The target was the transcriptional regulator MraZ from Eubacteriales.

Target sequence: MYFFGKYNHQMDAKGRLRIPCKLKSALGSDFIVSRGVGGCLFIFAPDKIEEIQRKLASIPFGDKQNQKTARTFFASIDQPEEDNQGRFILDPSLRKFADIKKGVVFVGVGNRIELWSEERWNEYNNLDNPEAFDEAFVDLEKYGV

Starting binder sequence: SREEEIAKLRAKIAKLEKRLAQHRREQAEAKGPSPEEEARADEIDRGMVALIRIHQSMLDELQ

This is the structural model for those sequences.
């Protein structure tokens, strides 16, 4: 199952959001929200937990920094309940981490969804300029892209 | 405090267990699932069990 596209939404005054309907079928009802990289949040189905745990199991016991990072990642996870209209309350600590106040952007990035504040998305998306994108994309060629 | 952290972990584990129980009820009530639907539901179940066990391990370290 794969997630693609960019969807602009707004969090309501009660801190509620809906998963964009085009992403919802693949995501399912048991989705998990966690801290993401770059100041976003990750949203994914629970089957990804085993994959994440398997990869993190390779962290050496003496690598205290990465062991701490892995625990922080799992400690930040929430599995929100959806109401009858498919809305969920975004956990306040996750809102604070991602600086989400009203405008949000959902972005499908393959095997997960990223949830950004609209402001952070615009700041972190410095590749809207075609020339900047071309320069950044050259670096990806080392991965056969 | 340590006691506040323990209370938060216990509450989170209870919430995760409630969601897992609901998933298992939905799976048991499904009528005529395909093999693919059964495999997907099993993948979801295993993921939620793993998440619960991770949080239980964190709780055990504080106790």

All structures and binding outcomes reported here were computed, not measured.

## Variant 1: G47K and I54E

In binder helix 2, G47 grazed target P46, D47, I49 and E50, while I54 rested against target Q53 and F74. Compared with the starting design, the first incumbent, the pair was predicted to reduce affinity sharply. No reliable pose emerged. Lysine may have crowded a tight space, or glutamate may have been poorly suited to the nonpolar face of target F74.

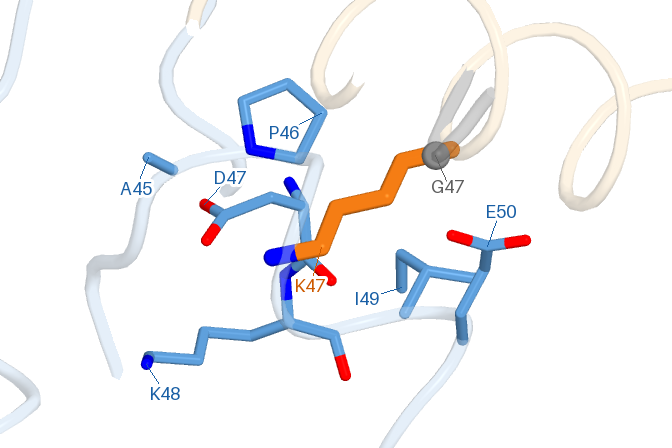
G47K overlaid on the earlier pose near target P46, D47, I49 and E50, with the old residue gray, the new one orange and the target blue. Throughout, dashed lines are the polar contacts of just the one model drawn; the text goes by what most predictions agree on, which may be fewer bonds.

## Variant 2: M48V and A50N

Binder M48 lay against target D30 and P46, and A50 brushed target I49, E50 and Q53. Predicted binding deteriorated severely versus the incumbent. The binder could not be placed with confidence, and this variant alone did not separate the two mutations.

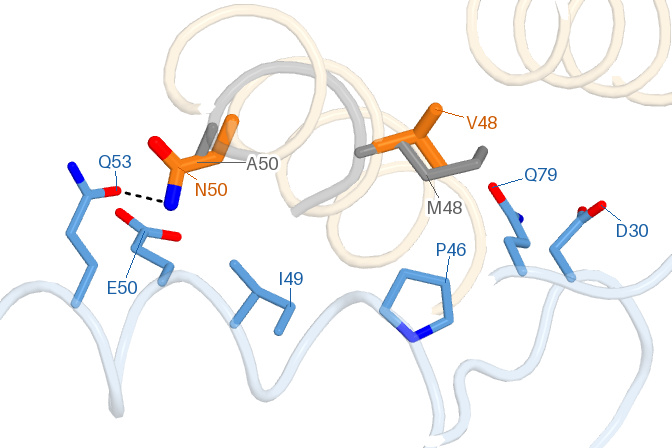
M48V and A50N with target D30, P46, I49, E50 and Q53.

## Variant 3: L16Q

L16, in binder helix 1, packed against target Q79. With L16Q, modelled binding got better, and the mutation was carried forward. Q16 made only marginal contact with target Q79, while binder R19 gained packing against target D30. A polar amide probably suited this polar loop better than leucine did.

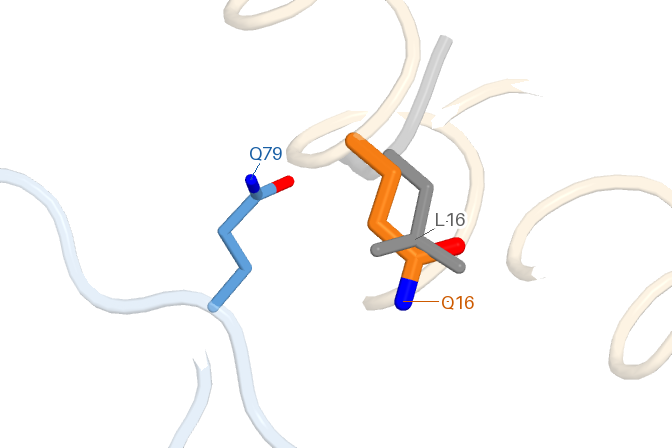
L16Q beside target Q79.

## Variant 4: K15Y and M58D

Binder K15 formed a salt bridge with target D78 and touched E81; binder M58 packed against target R71, F74 and A75. The pair was predicted to reduce affinity greatly relative to the incumbent. No dependable pose was found. Losing the salt bridge or replacing a hydrophobic contact with a short carboxylate could each have contributed.

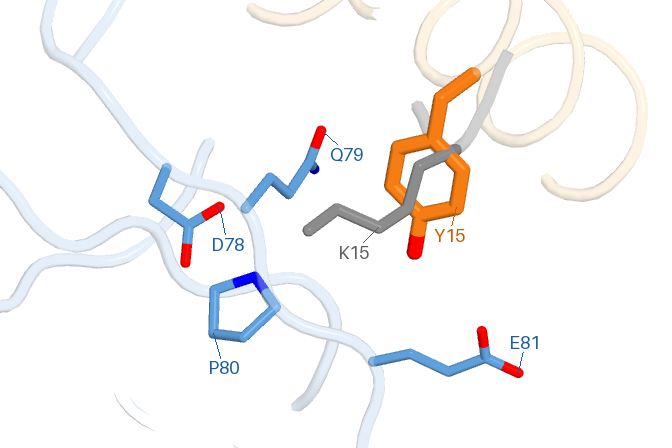
K15Y with target D78, Q79, P80 and E81.

## Variant 5: H55N

H55, in binder helix 2, hydrogen-bonded to the backbone of target F74 and rested on target I77. Computed binding fell far below that of the incumbent. N55 merely grazed F74, suggesting that asparagine, although able to donate hydrogen bonds, lacked the reach or geometry for this one.

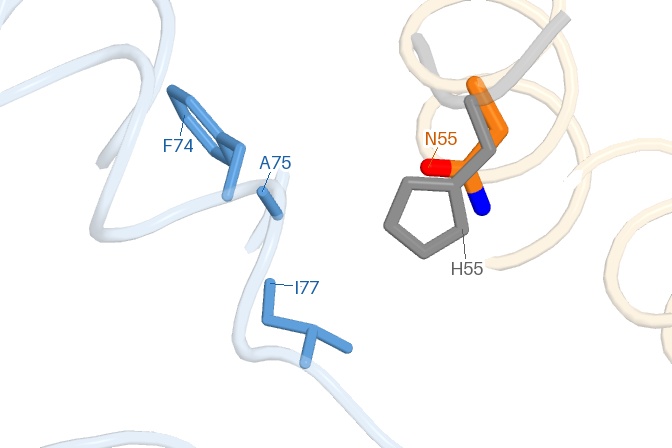
H55N near target F74, A75 and I77.

## Variant 6: K12F and I54V

Binder K12 hydrogen-bonded to the backbone of target A75 and I77, and I54 contacted target Q53 and F74. With both mutations, predicted binding got much worse. V54 kept the same partners, whereas F12 only packed against I77, and binder R19, H23 and I44 lost contacts with target D30. The missing backbone bonds were a plausible cause, although the smaller valine may also have mattered.

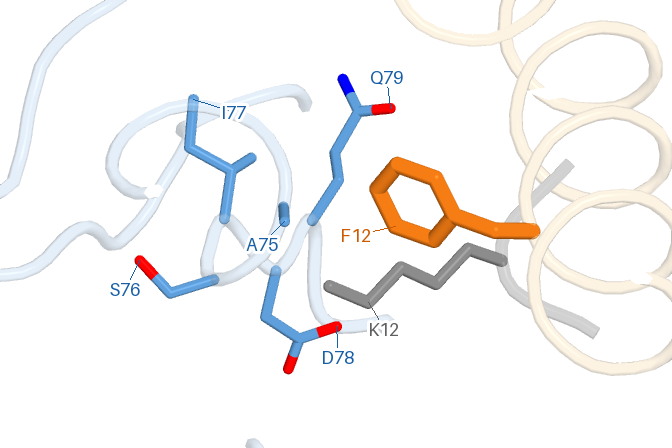
K12F beside target A75 through Q79.

## Variant 7: E43A

E43, in binder helix 2, held its negative charge close to target D47. E43A was predicted to enhance affinity over the incumbent and was retained alongside L16Q. Both A43 and binder I44 now packed against D47. Removing the repulsion probably let the helix settle against this acidic patch.

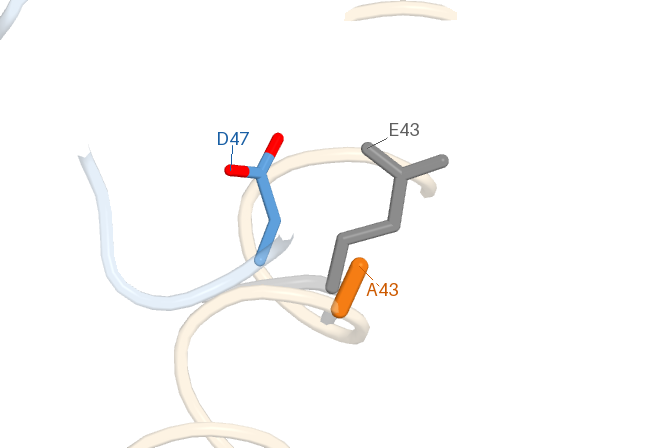
E43A opposite target D47.

## Variant 8: K18E

In the incumbent, K18 of binder helix 1 formed a salt bridge with target E81. Modelled binding deteriorated markedly with K18E. The new glutamate faced a like charge, binder K15 lost its contacts with target D78 and E81, and binder H23 lost packing against target D30. Repulsion likely unsettled this stretch of the helix.

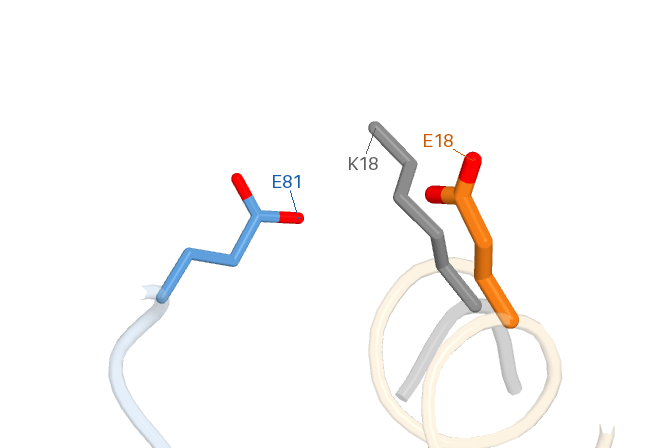
K18E opposite target E81.

## Variant 9: H55L

Binder H55 still hydrogen-bonded to the backbone of target F74. With leucine there, computed binding got far worse. L55 scarcely reached F74. Helix 1 gained hydrogen bonds to target Q79 but shed contacts with target D30 and E81. Since neither asparagine nor leucine could substitute, the histidine's bond to the backbone appeared to be the important feature.

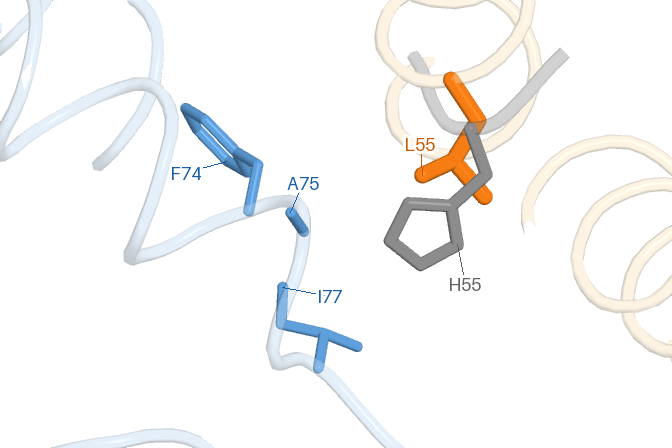
H55L near target F74, A75 and I77.

## Variant 10: R19E and L51F

Binder R19 formed a salt bridge with target D30 and lay against Q79, while binder L51 contacted target I32 and I77. The pair was predicted to reduce affinity substantially and yielded no reliable pose. Repulsion from D30 and crowding by the phenyl ring were both plausible, but neither was tested alone.

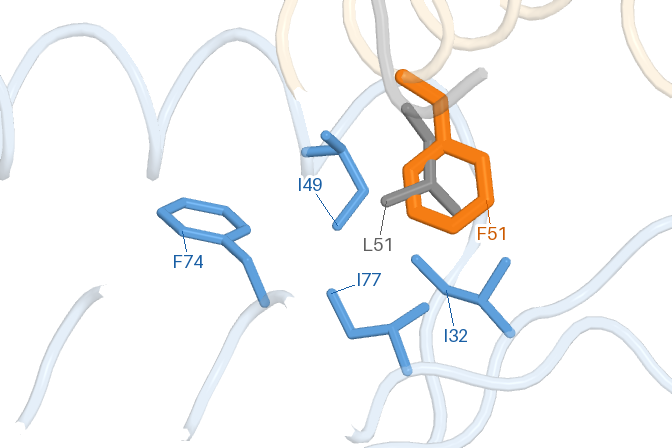
L51F among target I32, I49, F74 and I77.

## Variant 11: A50N

Binder A50 lightly touched target I49 and Q53. With A50N, predicted binding held about steady, and the incumbent was kept. N50 packed against Q53 and hydrogen-bonded to it, a gain perhaps offset by the cost of desolvating the amide. This pointed to M48V as the likelier liability in variant 2, although the background had since changed.

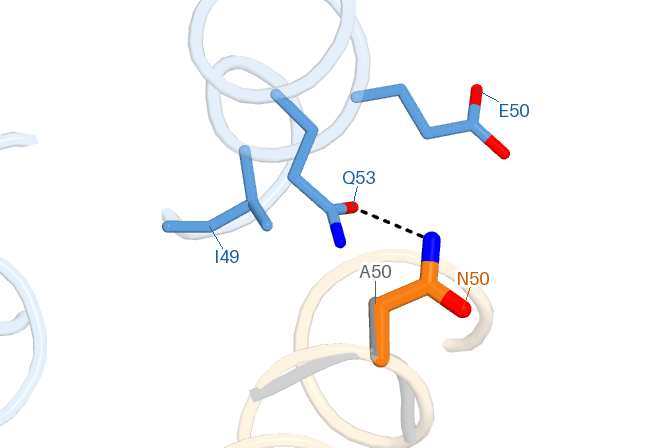
A50N with target I49, E50 and Q53.

## Variant 12: R46Y

R46, in binder helix 2, lay along target E50 and formed a salt bridge with it. With R46Y, modelled binding got much worse. Tyrosine preserved the packing but not the ion pair, and binder A43 lost contact with target D47. The positive charge therefore seemed to matter more than bulk.

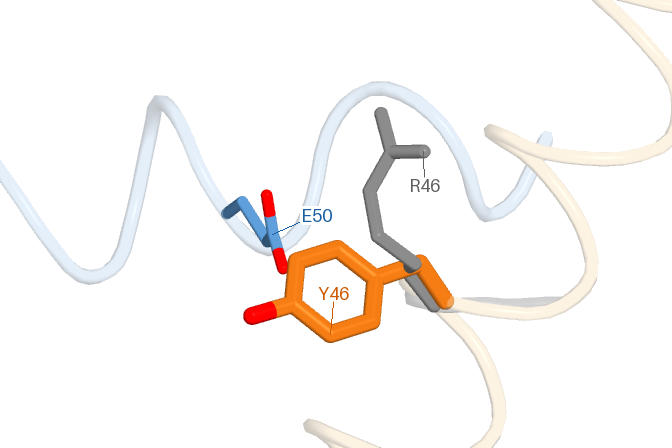
R46Y beside target E50.

## Variant 13: K12W

Binder K12 donated hydrogen bonds to the backbone of target A75 and I77. K12W was predicted to reduce affinity sharply against the incumbent. W12 rested on target D78 instead. Binder R19 gained a bond to the backbone of target P80, but it and binder H23 lost contacts with target D30. As in variant 6, aromatic packing apparently could not replace lysine's backbone bonds.

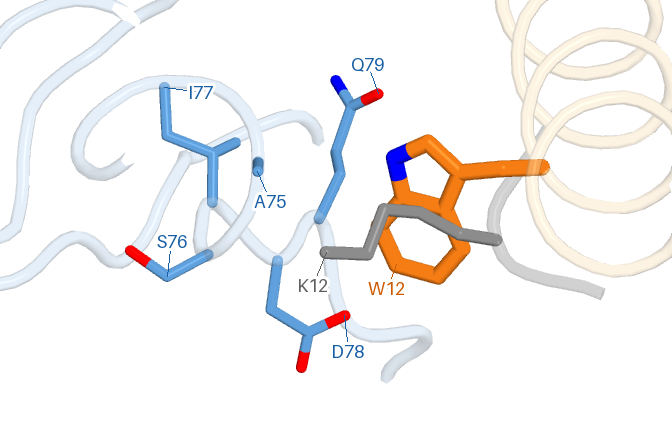
K12W beside target A75 through Q79.

## Variant 14: K12T and H23R

Binder K12 bonded to the backbone of target A75 and I77, while H23, farther along helix 1, touched and hydrogen-bonded to target D30. Computed binding deteriorated versus the incumbent. T12 made no stable contact, and R23 formed a salt bridge with D30, while binder R19 and A43 lost packing. Threonine was probably too short to reach the backbone, but the separate effect of H23R remained unknown.

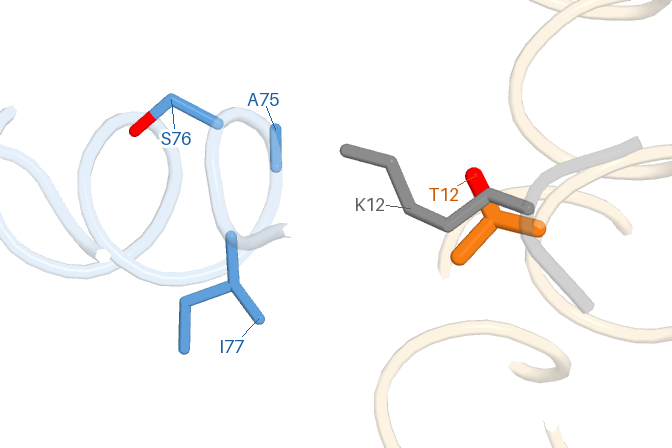
K12T near target A75, S76 and I77.

## Variant 15: K18R and R19H

Binder K18 paired with target E81, and R19 paired with target D30 while packing against it and Q79. With both mutations, predicted binding got better, and this variant became the incumbent.

R18 kept the salt bridge. H19 hydrogen-bonded to D30 and to the backbone of target Q79 and P80, and both it and binder Q16 packed against Q79. Binder H23 lost its D30 contacts, and K12 lost its bond to target A75. The new backbone bonds may have outweighed these losses, although neither mutation could be credited alone.

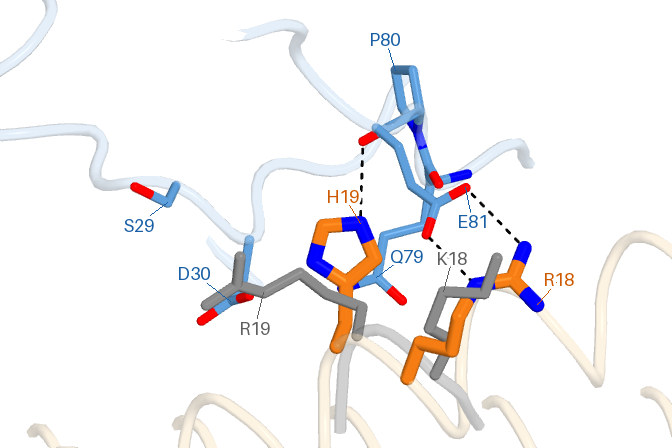
K18R and R19H with target D30, Q79, P80 and E81.

## Variant 16: K15N

Binder K15 formed a salt bridge with target D78 and leaned on target E81. K15N was predicted to reduce affinity relative to the incumbent. N15 hydrogen-bonded to the backbone of target Q79, and binder K12 regained its bond to target A75. These gains apparently did not repay the loss of a positive charge beside the acidic loop.

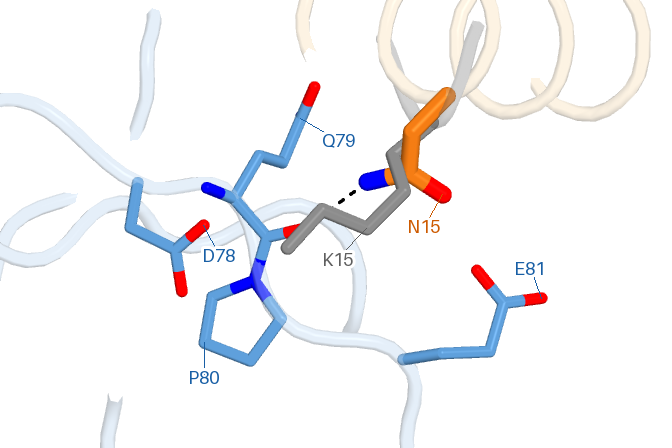
K15N with target D78, Q79, P80 and E81.

## Final design and target preferences

The best design was variant 15, which carried L16Q, K18R, R19H and E43A. It was predicted to bind far better than the starting design, with a confidently modelled interface.

Final binder sequence: SREEEIAKLRAKIAKQERHLAQHRREQAEAKGPSPEEEARADAIDRGMVALIRIHQSMLDELQ

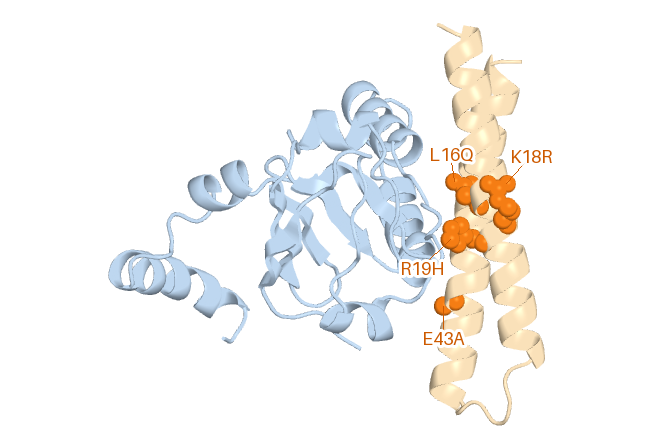
The final complex, with the target pale blue, the binder pale orange and the side chains changed by L16Q, K18R, R19H and E43A as orange spheres.

On binder helix 1, the predictions favored a polar, positively charged face. K15 and R18 paired with target D78 and E81, K12 reached the backbone of target I77, and glutamine was preferred to leucine at position 16. H19, favored together with R18, linked target D30 to the backbone of Q79 and P80.

On binder helix 2, they favored histidine at 55 for the backbone of target F74, a positive charge at 46 for target E50, and a small neutral residue at 43 beside target D47. Binder M48, L51, I54 and M58 supplied hydrophobic packing around target P46, I77 and F74, although these positions were changed only in double mutants. Binder R40 and E61 formed salt bridges with target D47 and R71 but were never varied.

The predictions disfavored acidic residues facing the target's carboxylates, removal of the positive charges at binder positions 15, 18 and 46, and replacements for K12 or H55 that gave up their hydrogen bonds to the target backbone.